The target was a bacterial carrier domain-containing protein: MEELLTKVRTAFQSAFSIDPQTVTIDTVPSDVPAWDSMGHVTLASSLEQAFGLTFDVDDLMAMEDVKSICRVVQSKLGQVQRA

The starting binder was an antibody Fv: VH: EVQLVESGGGLIQPGGSLRLSCVVSGFTISSSNMSWIRQAPGKGLEWVSVITRSGKIYYADSVKGRFTISRDSSQNTLYLQMNSLRAEDTAVYYCARSYGTSIAWGQGTLVTVSS VL: DIQMTQSPSPLSASVGDRVTITCQASQDIGFFLNWYQQKPGKAPKLLIHDASSLEAGVPSRFSGSGSGTDFTFTISSLQPEDIATYYCQQDLINRWTFGGGTKVEIK

Predicted complex (target, then binder):
């Protein structure tokens, strides 16, 4: 959990230039002013680089908050291992 | 302020049909993942179905082909159409909203399938 | 499916006792595990989300820990109002699964 959240926090810092410690599992887009439509695309790119993943449209739509981002990442990493 | 109210439960014979409703308030139904969970008398919790915010739908194997989940955003209501009911479908049916880390449940509605 | 194995069930304890309930997932679910309290005739109430995060308004005597496949729920000092059945639940995937429940009773 901490390892996964640490990388997510790094992606937020890279995308939005914010203090990564302010990003928690409870964080929603309204907590992060830069997290708008364009910011979402930037954040998704940062997450892809941090985890070595590629997100499709369904993944991007599912990333509604920090918890959902963690869920998408965990599932995608699990699919690579299972597939 | 978030409220979920289930209705439509009752006594039905095996092979019959019922439609459950879950009227929500305090949020727009399409903004959240919406689920049905059931609990047979004296038993544990069993997930039944979900419709995600994006509209993806999943079912438990035990109900697939017999139950249909849907939502109506204009009425802020979640539905569960239950067909070909069996005795083992007897349970309290709960609707639940999942949003971020928050999960809120309704009070449940009892479905009894008996001869 | 991800199976959730919960123990003990049932559990009897005295007021003031430390109560520990465990939950084991059949595969790695990270931190995607929730704990619920259910009293007779009521809907389940979310107490702990994501293994260890306490819901607002939940007393601090409740706690959770663990990750991966092994999770622990603790009531540090059992109170009379804590008589209930407790469930763990994974929400890593949309097909939620629940533990079998632990009914906590006062001796």
């Amino acid at each position: 959990m901490e390892e996964l959240l640490t990388k997510v926090r790094t992606a937020f810092q890279s995308a939005f230039s914010i203090d990564p410690q302010t990003v928690t599992i409870d964080t929603v887009p309204s907590d992060v002013p830069a997290w708008d439509s364009m910011g979402h695309v930037t954040l998704a790119s940062s997450l892809e680089q941090a985890f070595g993943l590629t997100f499709d449209v369904d993944d991007l739509m599912a990333m509604e908050d920090v918890k959902s981002i963690c869920r998408v990442v965990q599932s995608k990493l699990g699919q690579v291992q299972r597939a | 302020e978030v409220q979920l109210v289930e209705s439509g439960g009752g006594l039905i014979q095996p092979g019959g049909s019922l439609r459950l409703s879950c009227v929500v308030s305090g949020f727009t139904i399409s903004s959240s993942n919406m689920s049905w969970i059931r609990q047979a008398p004296g038993k544990g919790l069993e997930w039944v179905s979900v419709i995600t915010r994006s509209g993806k739908i999943y079912y438990a194997d035990s109900v697939k082909g017999r139950f249909t989940i849907s939502r109506d955003s204009s009425q802020n209501t979640l539905y569960l159409q239950m067909n070909s009911l069996r005795a083992e479908d007897t349970a309290v049916y709960y609707c639940a909203r999942s949003y971020g880390t928050s999960i809120a449940w309704g009070q449940g509605t009892l479905v009894t399938v008996s001869s | 499916d991800i199976q959730m194995t919960q123990s003990p069930s049932p559990l009897s304890a005295s007021v003031g006792d430390r109560v520990t309930i465990t939950c084991q997932a059949s595969q790695d679910i990270g931190f995607f595990l929730n704990w619920y309290q259910q009293k007779p005739g009521k809907a389940p109430k979310l107490l702990i989300h994501d293994a260890s995060s306490l819901e607002a308004g939940v007393p601090s005597r409740f706690s959770g820990s663990g990750s991966g496949t092994d999770f622990t729920f603790t009531i540090s000092s059992l109170q009379p109002e804590d008589i209930a059945t407790y469930y763990c639940q994974q929400d890593l995937i949309n097909r939620w699964t629940f533990g079998g429940g632990t009914k906590v009773e006062i001796k």

The light chain sat against a target helix bearing Lys67, Cys70, Arg71 and Gln74, with Met1 and Ile25 on nearby loops. The heavy chain faced a more acidic surface around target Asp58 and Glu64. Antibody residues are labelled heavy or light, and all others belong to the target; numbering runs sequentially along each chain rather than by an antibody scheme. All structures and binding effects here were computed, and only experiments could confirm them.

Round 1 put asparagine in place of heavy Ser31, glutamate in place of heavy Lys56 and serine in place of light Asp91. Heavy Ser31 had grazed Glu64, heavy Lys56 had formed a salt bridge with Asp58, and light Asp91 had paired with Lys67 and Arg71. The combination was predicted to be severely damaging relative to the start. No reliable pose emerged. An acid facing Asp58 may have been repelled, though no mutation could be blamed individually.

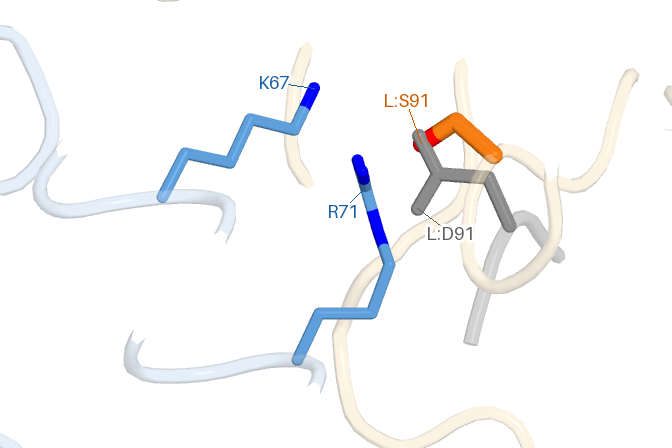
Serine in place of light Asp91 near target Lys67 and Arg71, with the old side chain gray, the new one orange and target residues blue. These views use one predicted model apiece and draw its polar contacts as dashes; the description keeps to bonds found in a majority of the models.

Round 2 tried histidine in place of heavy Arg53, the salt-bridge partner of Glu64, and tyrosine in place of heavy Gly100, which made a backbone hydrogen bond with Asp65. This variant was expected to be a weaker binder than the start. Its placement was uncertain, but histidine, shorter and mostly neutral, would probably pair less well with the glutamate.

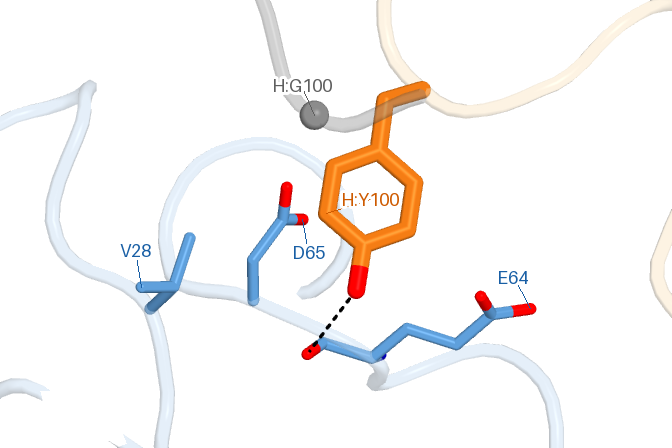
Tyrosine in place of heavy Gly100, with target Val28, Glu64 and Asp65.

Round 3 introduced arginine in place of heavy Thr52, glutamine in place of heavy Gly100 and aspartate in place of light Phe31. The threonine had no persistent contact, the glycine had its bond to Asp65, and the phenylalanine lay against Met1, Ile25 and Cys70. Together they were predicted to stabilize the complex, giving a new best design so far.

The pose shifted. Heavy Arg52 formed a salt bridge with Asp58, light Asp31 formed one with Lys67, and heavy Gln100 brushed Glu64. Heavy Ser54 gained a hydrogen bond to Asp58 and heavy Arg53 one to the Met61 backbone, while heavy Lys56 lost its salt bridge. The richer network around Asp58 plausibly outweighed the lost aromatic packing.

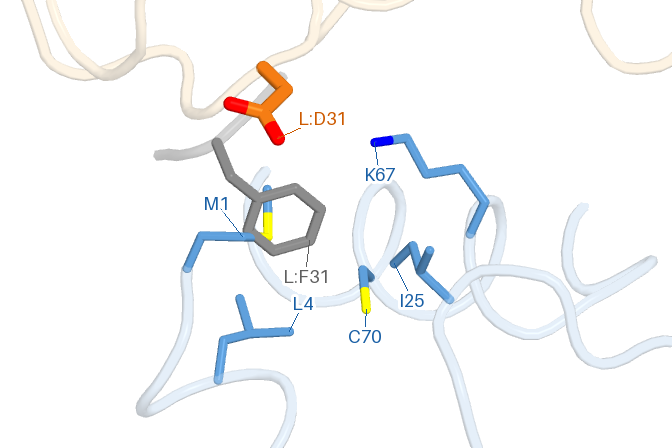
Aspartate in place of light Phe31, with target Met1, Ile25, Lys67 and Cys70.

Round 4 placed glutamine in place of light Asp50, which now rested against Lys67 and paired with Arg71. The mutation was expected to hurt and was dropped. Glutamine still touched Lys67, but the salt bridge disappeared, as did the one from light Asp31 to Lys67. Negative charge here seemed to suit the basic helix.

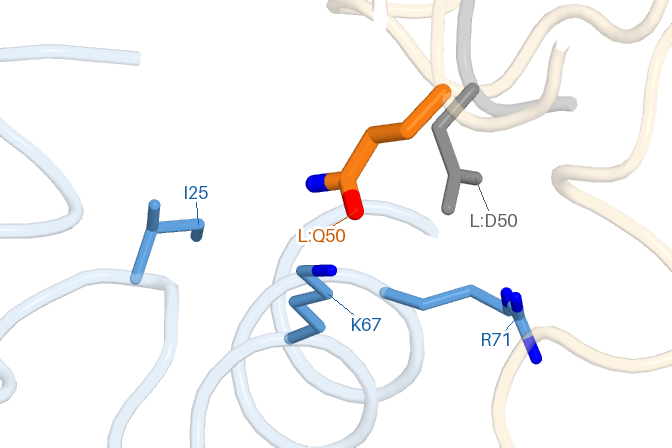
Glutamine in place of light Asp50, with target Ile25, Lys67 and Arg71.

Round 5 combined tryptophan in place of heavy Tyr58, at the edge of Asp58, with glutamate in place of light Leu92, which lay against Gln74 and Ser75. The prediction was a much weaker binder than the best design so far. Without a dependable pose, lost leucine packing and crowding by the larger ring were only possible explanations.

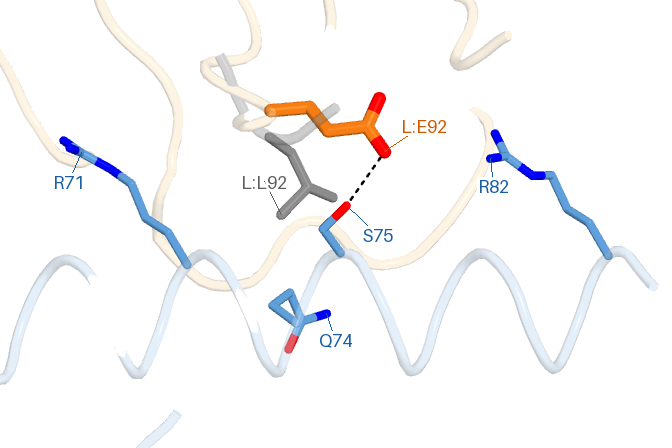
Glutamate in place of light Leu92, with target Arg71, Gln74, Ser75 and Arg82.

Round 6 tested proline in place of heavy Ser54, a hydrogen-bond partner of Asp58. This alone was predicted to destabilize the complex greatly, and no convincing pose remained. Proline lacks both the hydroxyl and the backbone NH and restricts loop geometry, so it probably disrupted the grip on Asp58.

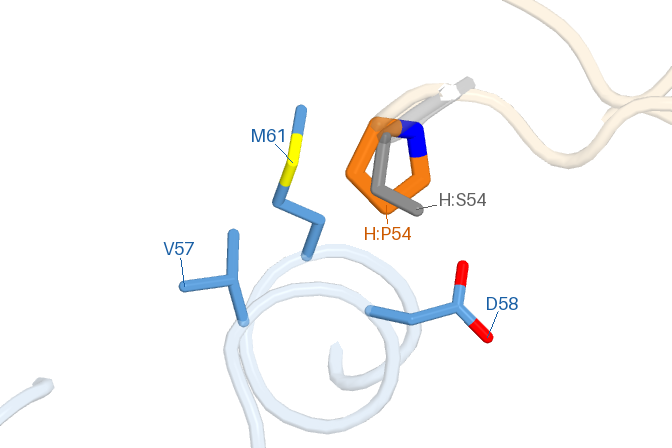
Proline in place of heavy Ser54, overlaid on the earlier pose, with target Val57, Asp58 and Met61.

Round 7 brought lysine in place of heavy Arg53, which held Met61 and Glu64, and arginine in place of light Gly30, which skimmed Met1 and Gln74. The pair was expected to hurt badly, and the antibody could not be placed with confidence. Lysine kept the charge but may have lacked arginine's reach and hydrogen-bond geometry; alternatively, the long new light-chain side chain may not have fitted.

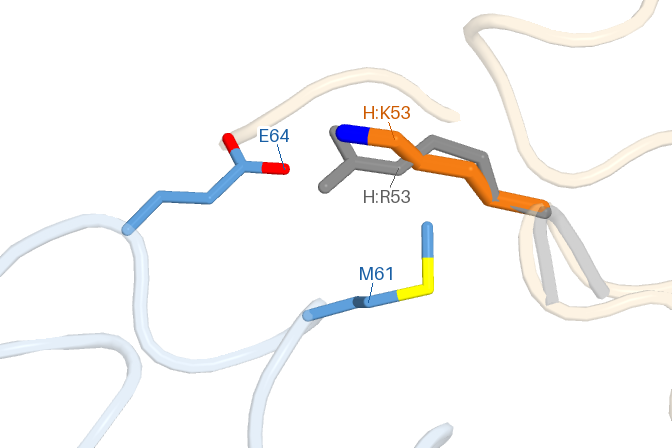
Lysine in place of heavy Arg53, overlaid on the earlier pose, with target Met61 and Glu64.

Round 8 put asparagine in place of heavy Thr101, which by then had no lasting contact with the target. It was predicted to be advantageous and was carried forward. Asparagine made no lasting contact either, so the interface did not explain the gain.

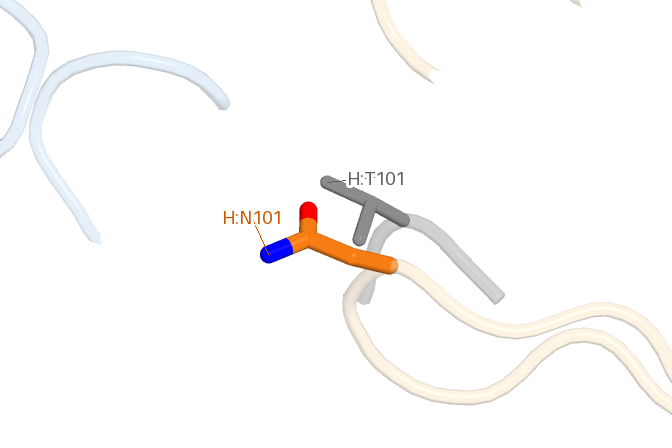
Asparagine in place of heavy Thr101, with no target residue close enough to draw.

Round 9 tried arginine in place of light Asp28, alanine in place of light Ser53 and glutamate in place of light Asp91. Light Asp28 had a backbone hydrogen bond with Gln74, the serine had no regular partner, and light Asp91 paired with Arg71. Against the best design so far, the set was predicted to be highly damaging.

Light Glu91 bridged to both Lys67 and Arg71, while light Arg28 only grazed Gly78. The pose moved, however: heavy Arg52 left Asp58 for Glu64 and approached the like-charged Arg71, and heavy Arg53 lost its bond to Met61. The new salt bridges apparently could not repay that disruption.

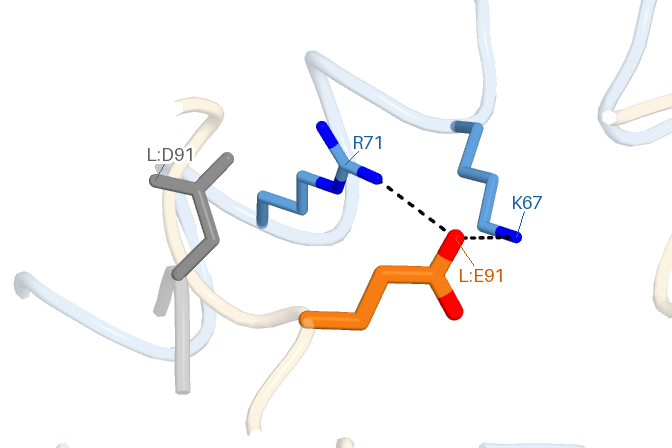
Glutamate in place of light Asp91, with target Lys67 and Arg71.

Round 10 introduced glycine in place of light Asp28, tryptophan in place of light Phe32 and tyrosine in place of light Asp91. The aspartates had engaged Gln74 and Arg71 respectively, and the phenylalanine had nestled against Met1, Cys70 and Arg71. The result was expected to be a far weaker binder. No trustworthy pose was found; two bulkier side chains may have overcrowded the helix face.

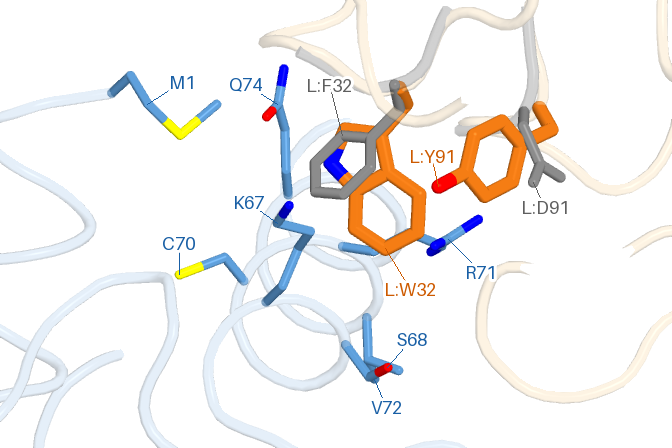
Tryptophan in place of light Phe32 and tyrosine in place of light Asp91, overlaid on the earlier pose, with target Met1, Lys67, Cys70 and Arg71.

Round 11 put phenylalanine in place of light Asp31, a reversion, and glutamine in place of light Glu55. The aspartate now scarcely reached Met1, and the glutamate had no stable contact. These mutations were expected to help, and both entered the best design so far. The ring covered Met1, Ile25 and Lys67, whereas light Gln55 found no partner and light Gln27 lost a hydrogen bond to Arg82. Recovered nonpolar packing was the likelier cause, although the reversion was not tested alone.

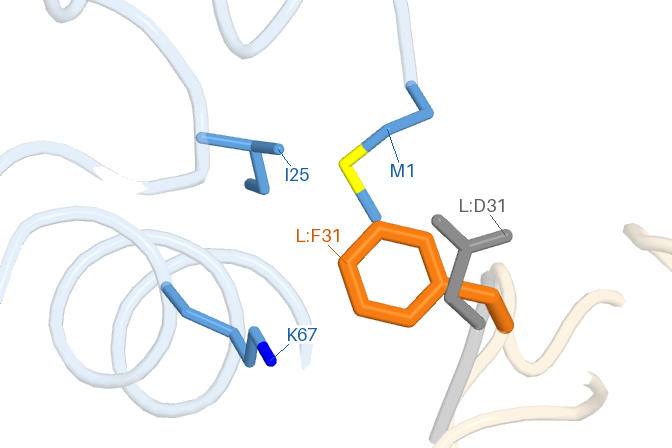
Phenylalanine in place of light Asp31, with target Met1, Ile25 and Lys67.

Round 12 paired alanine in place of light Asp91, which held Arg71 by a salt bridge and a backbone hydrogen bond, with leucine in place of light Ile93, which touched Ser75. The variant was expected to be a stronger binder, so both were kept. Alanine hardly touched Arg71, leucine retained the Ser75 contact, and light Asn94 gained a hydrogen bond to Arg71. The loop may have settled more comfortably around that arginine, making the salt bridge dispensable in this setting.

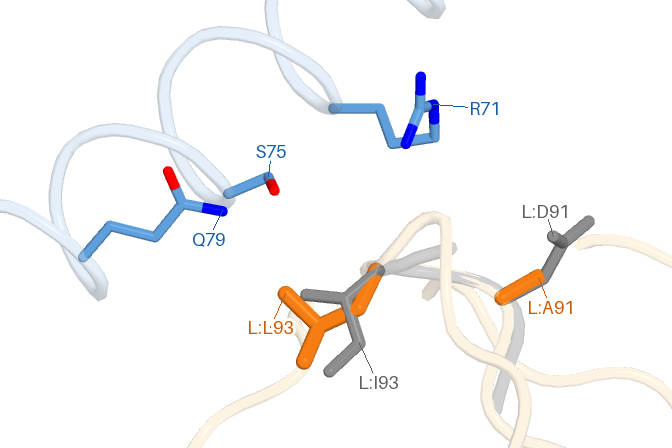
Leucine in place of light Ile93 and alanine in place of light Asp91, with target Arg71, Ser75 and Gln79.

Round 13 tested alanine in place of light Asp28, still bonded to Gln74, and aspartate in place of light Leu92, which spanned Arg71, Gln74 and Ser75. They were predicted to destabilize the complex substantially. Alanine merely brushed Gln74, and aspartate hydrogen-bonded to Ser75 but gave up Arg71 and Gln74. Light Asn94 also lost its bond. Despite gains elsewhere, a short acid seemed a poor substitute for leucine's broad packing.

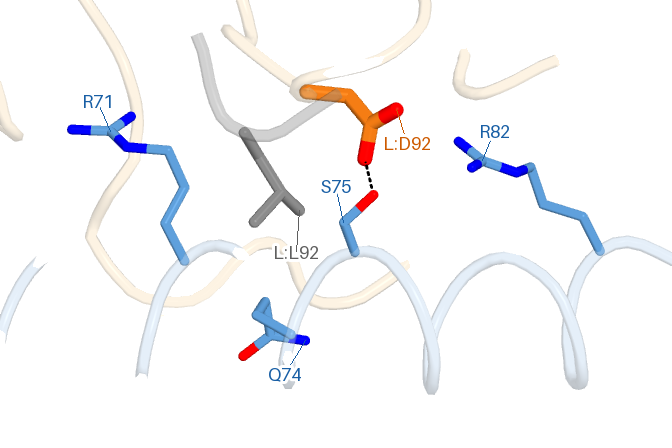
Aspartate in place of light Leu92, with target Arg71, Gln74, Ser75 and Arg82.

Round 14 brought alanine in place of heavy Arg52, which paired with Asp58 but lay near Arg71, and glutamate in place of light Leu92 on the helix face. Predicted damage was again large. Alanine lost the salt bridge, and glutamate reached Ser75 and paired with Arg82 but no longer covered Arg71 or Gln74. The bond from light Asn94 vanished too. Losses on either chain could have been responsible.

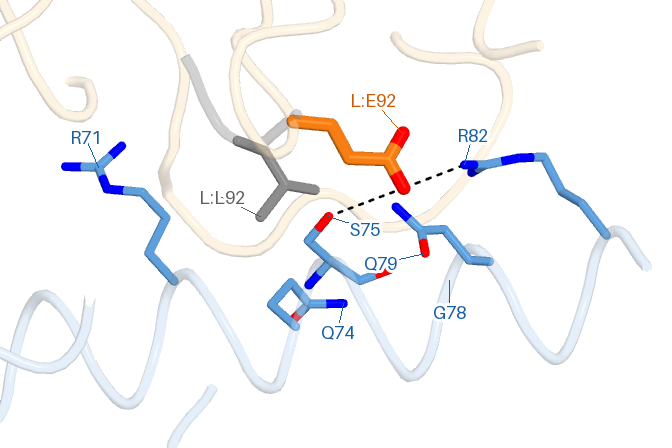
Glutamate in place of light Leu92, with target Arg71, Gln74, Ser75 and Arg82.

Round 15 tried histidine in place of light Phe31, which lay across Met1, Ile25 and Lys67. This single mutation was expected to hurt severely, and it left no reliable pose. A polar ring may have suited that nonpolar patch poorly, although the earlier acceptance of aspartate suggested that the position's needs depended on the surrounding mutations.

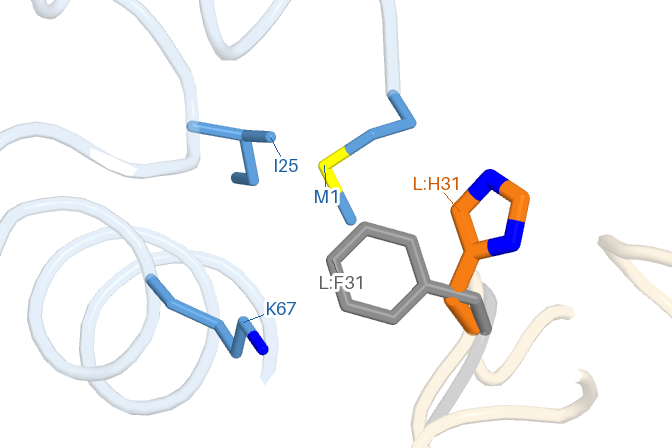
Histidine in place of light Phe31, overlaid on the earlier pose, with target Met1, Ile25 and Lys67.

The best design overall came from round 12 and was expected to be a much stronger binder than the start. Its new residues were heavy Arg52, heavy Gln100, heavy Asn101, light Gln55, light Ala91 and light Leu93: VH: EVQLVESGGGLIQPGGSLRLSCVVSGFTISSSNMSWIRQAPGKGLEWVSVIRRSGKIYYADSVKGRFTISRDSSQNTLYLQMNSLRAEDTAVYYCARSYQNSIAWGQGTLVTVSS VL: DIQMTQSPSPLSASVGDRVTITCQASQDIGFFLNWYQQKPGKAPKLLIHDASSLQAGVPSRFSGSGSGTDFTFTISSLQPEDIATYYCQQALLNRWTFGGGTKVEIK

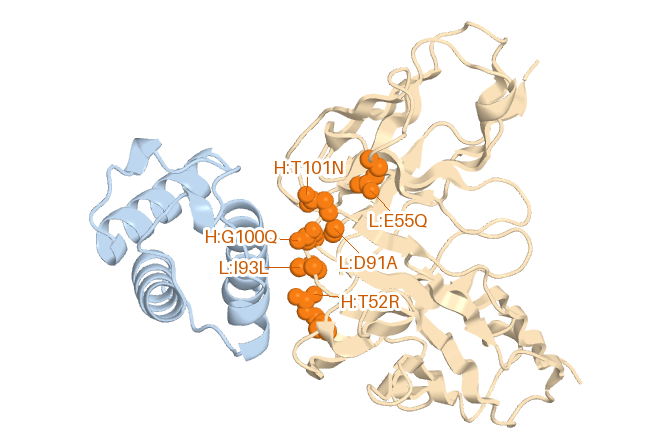
The final complex, with the target pale blue, the binder pale orange and side chains that differ from the start as orange spheres.

On the target's acidic side, the predictions favored positive charges and hydrogen-bond donors in the second heavy-chain binding loop: heavy Arg52 and heavy Ser54 on Asp58, heavy Arg53 on Met61 and Glu64, and heavy Lys56 on Asp56. Around the basic helix, they favored mostly nonpolar packing, with light Phe31 and light Phe32 over Met1, Ile25, Lys67 and Cys70, and light Leu92 and light Leu93 along Arg71, Gln74 and Ser75. An acid at light position 50 met Lys67, while light Asn94 hydrogen-bonded to Arg71 beside the small light Ala91.

The clearest things to avoid, each tested alone, were proline at heavy position 54, histidine at light position 31 and neutral glutamine at light position 50. Combined mutations also argued against acids at light position 92, added bulk at light positions 32 and 91, and replacing the heavy loop's basic residues. New salt bridges were not favored when they came at the cost of the helix packing or the hold on Asp58.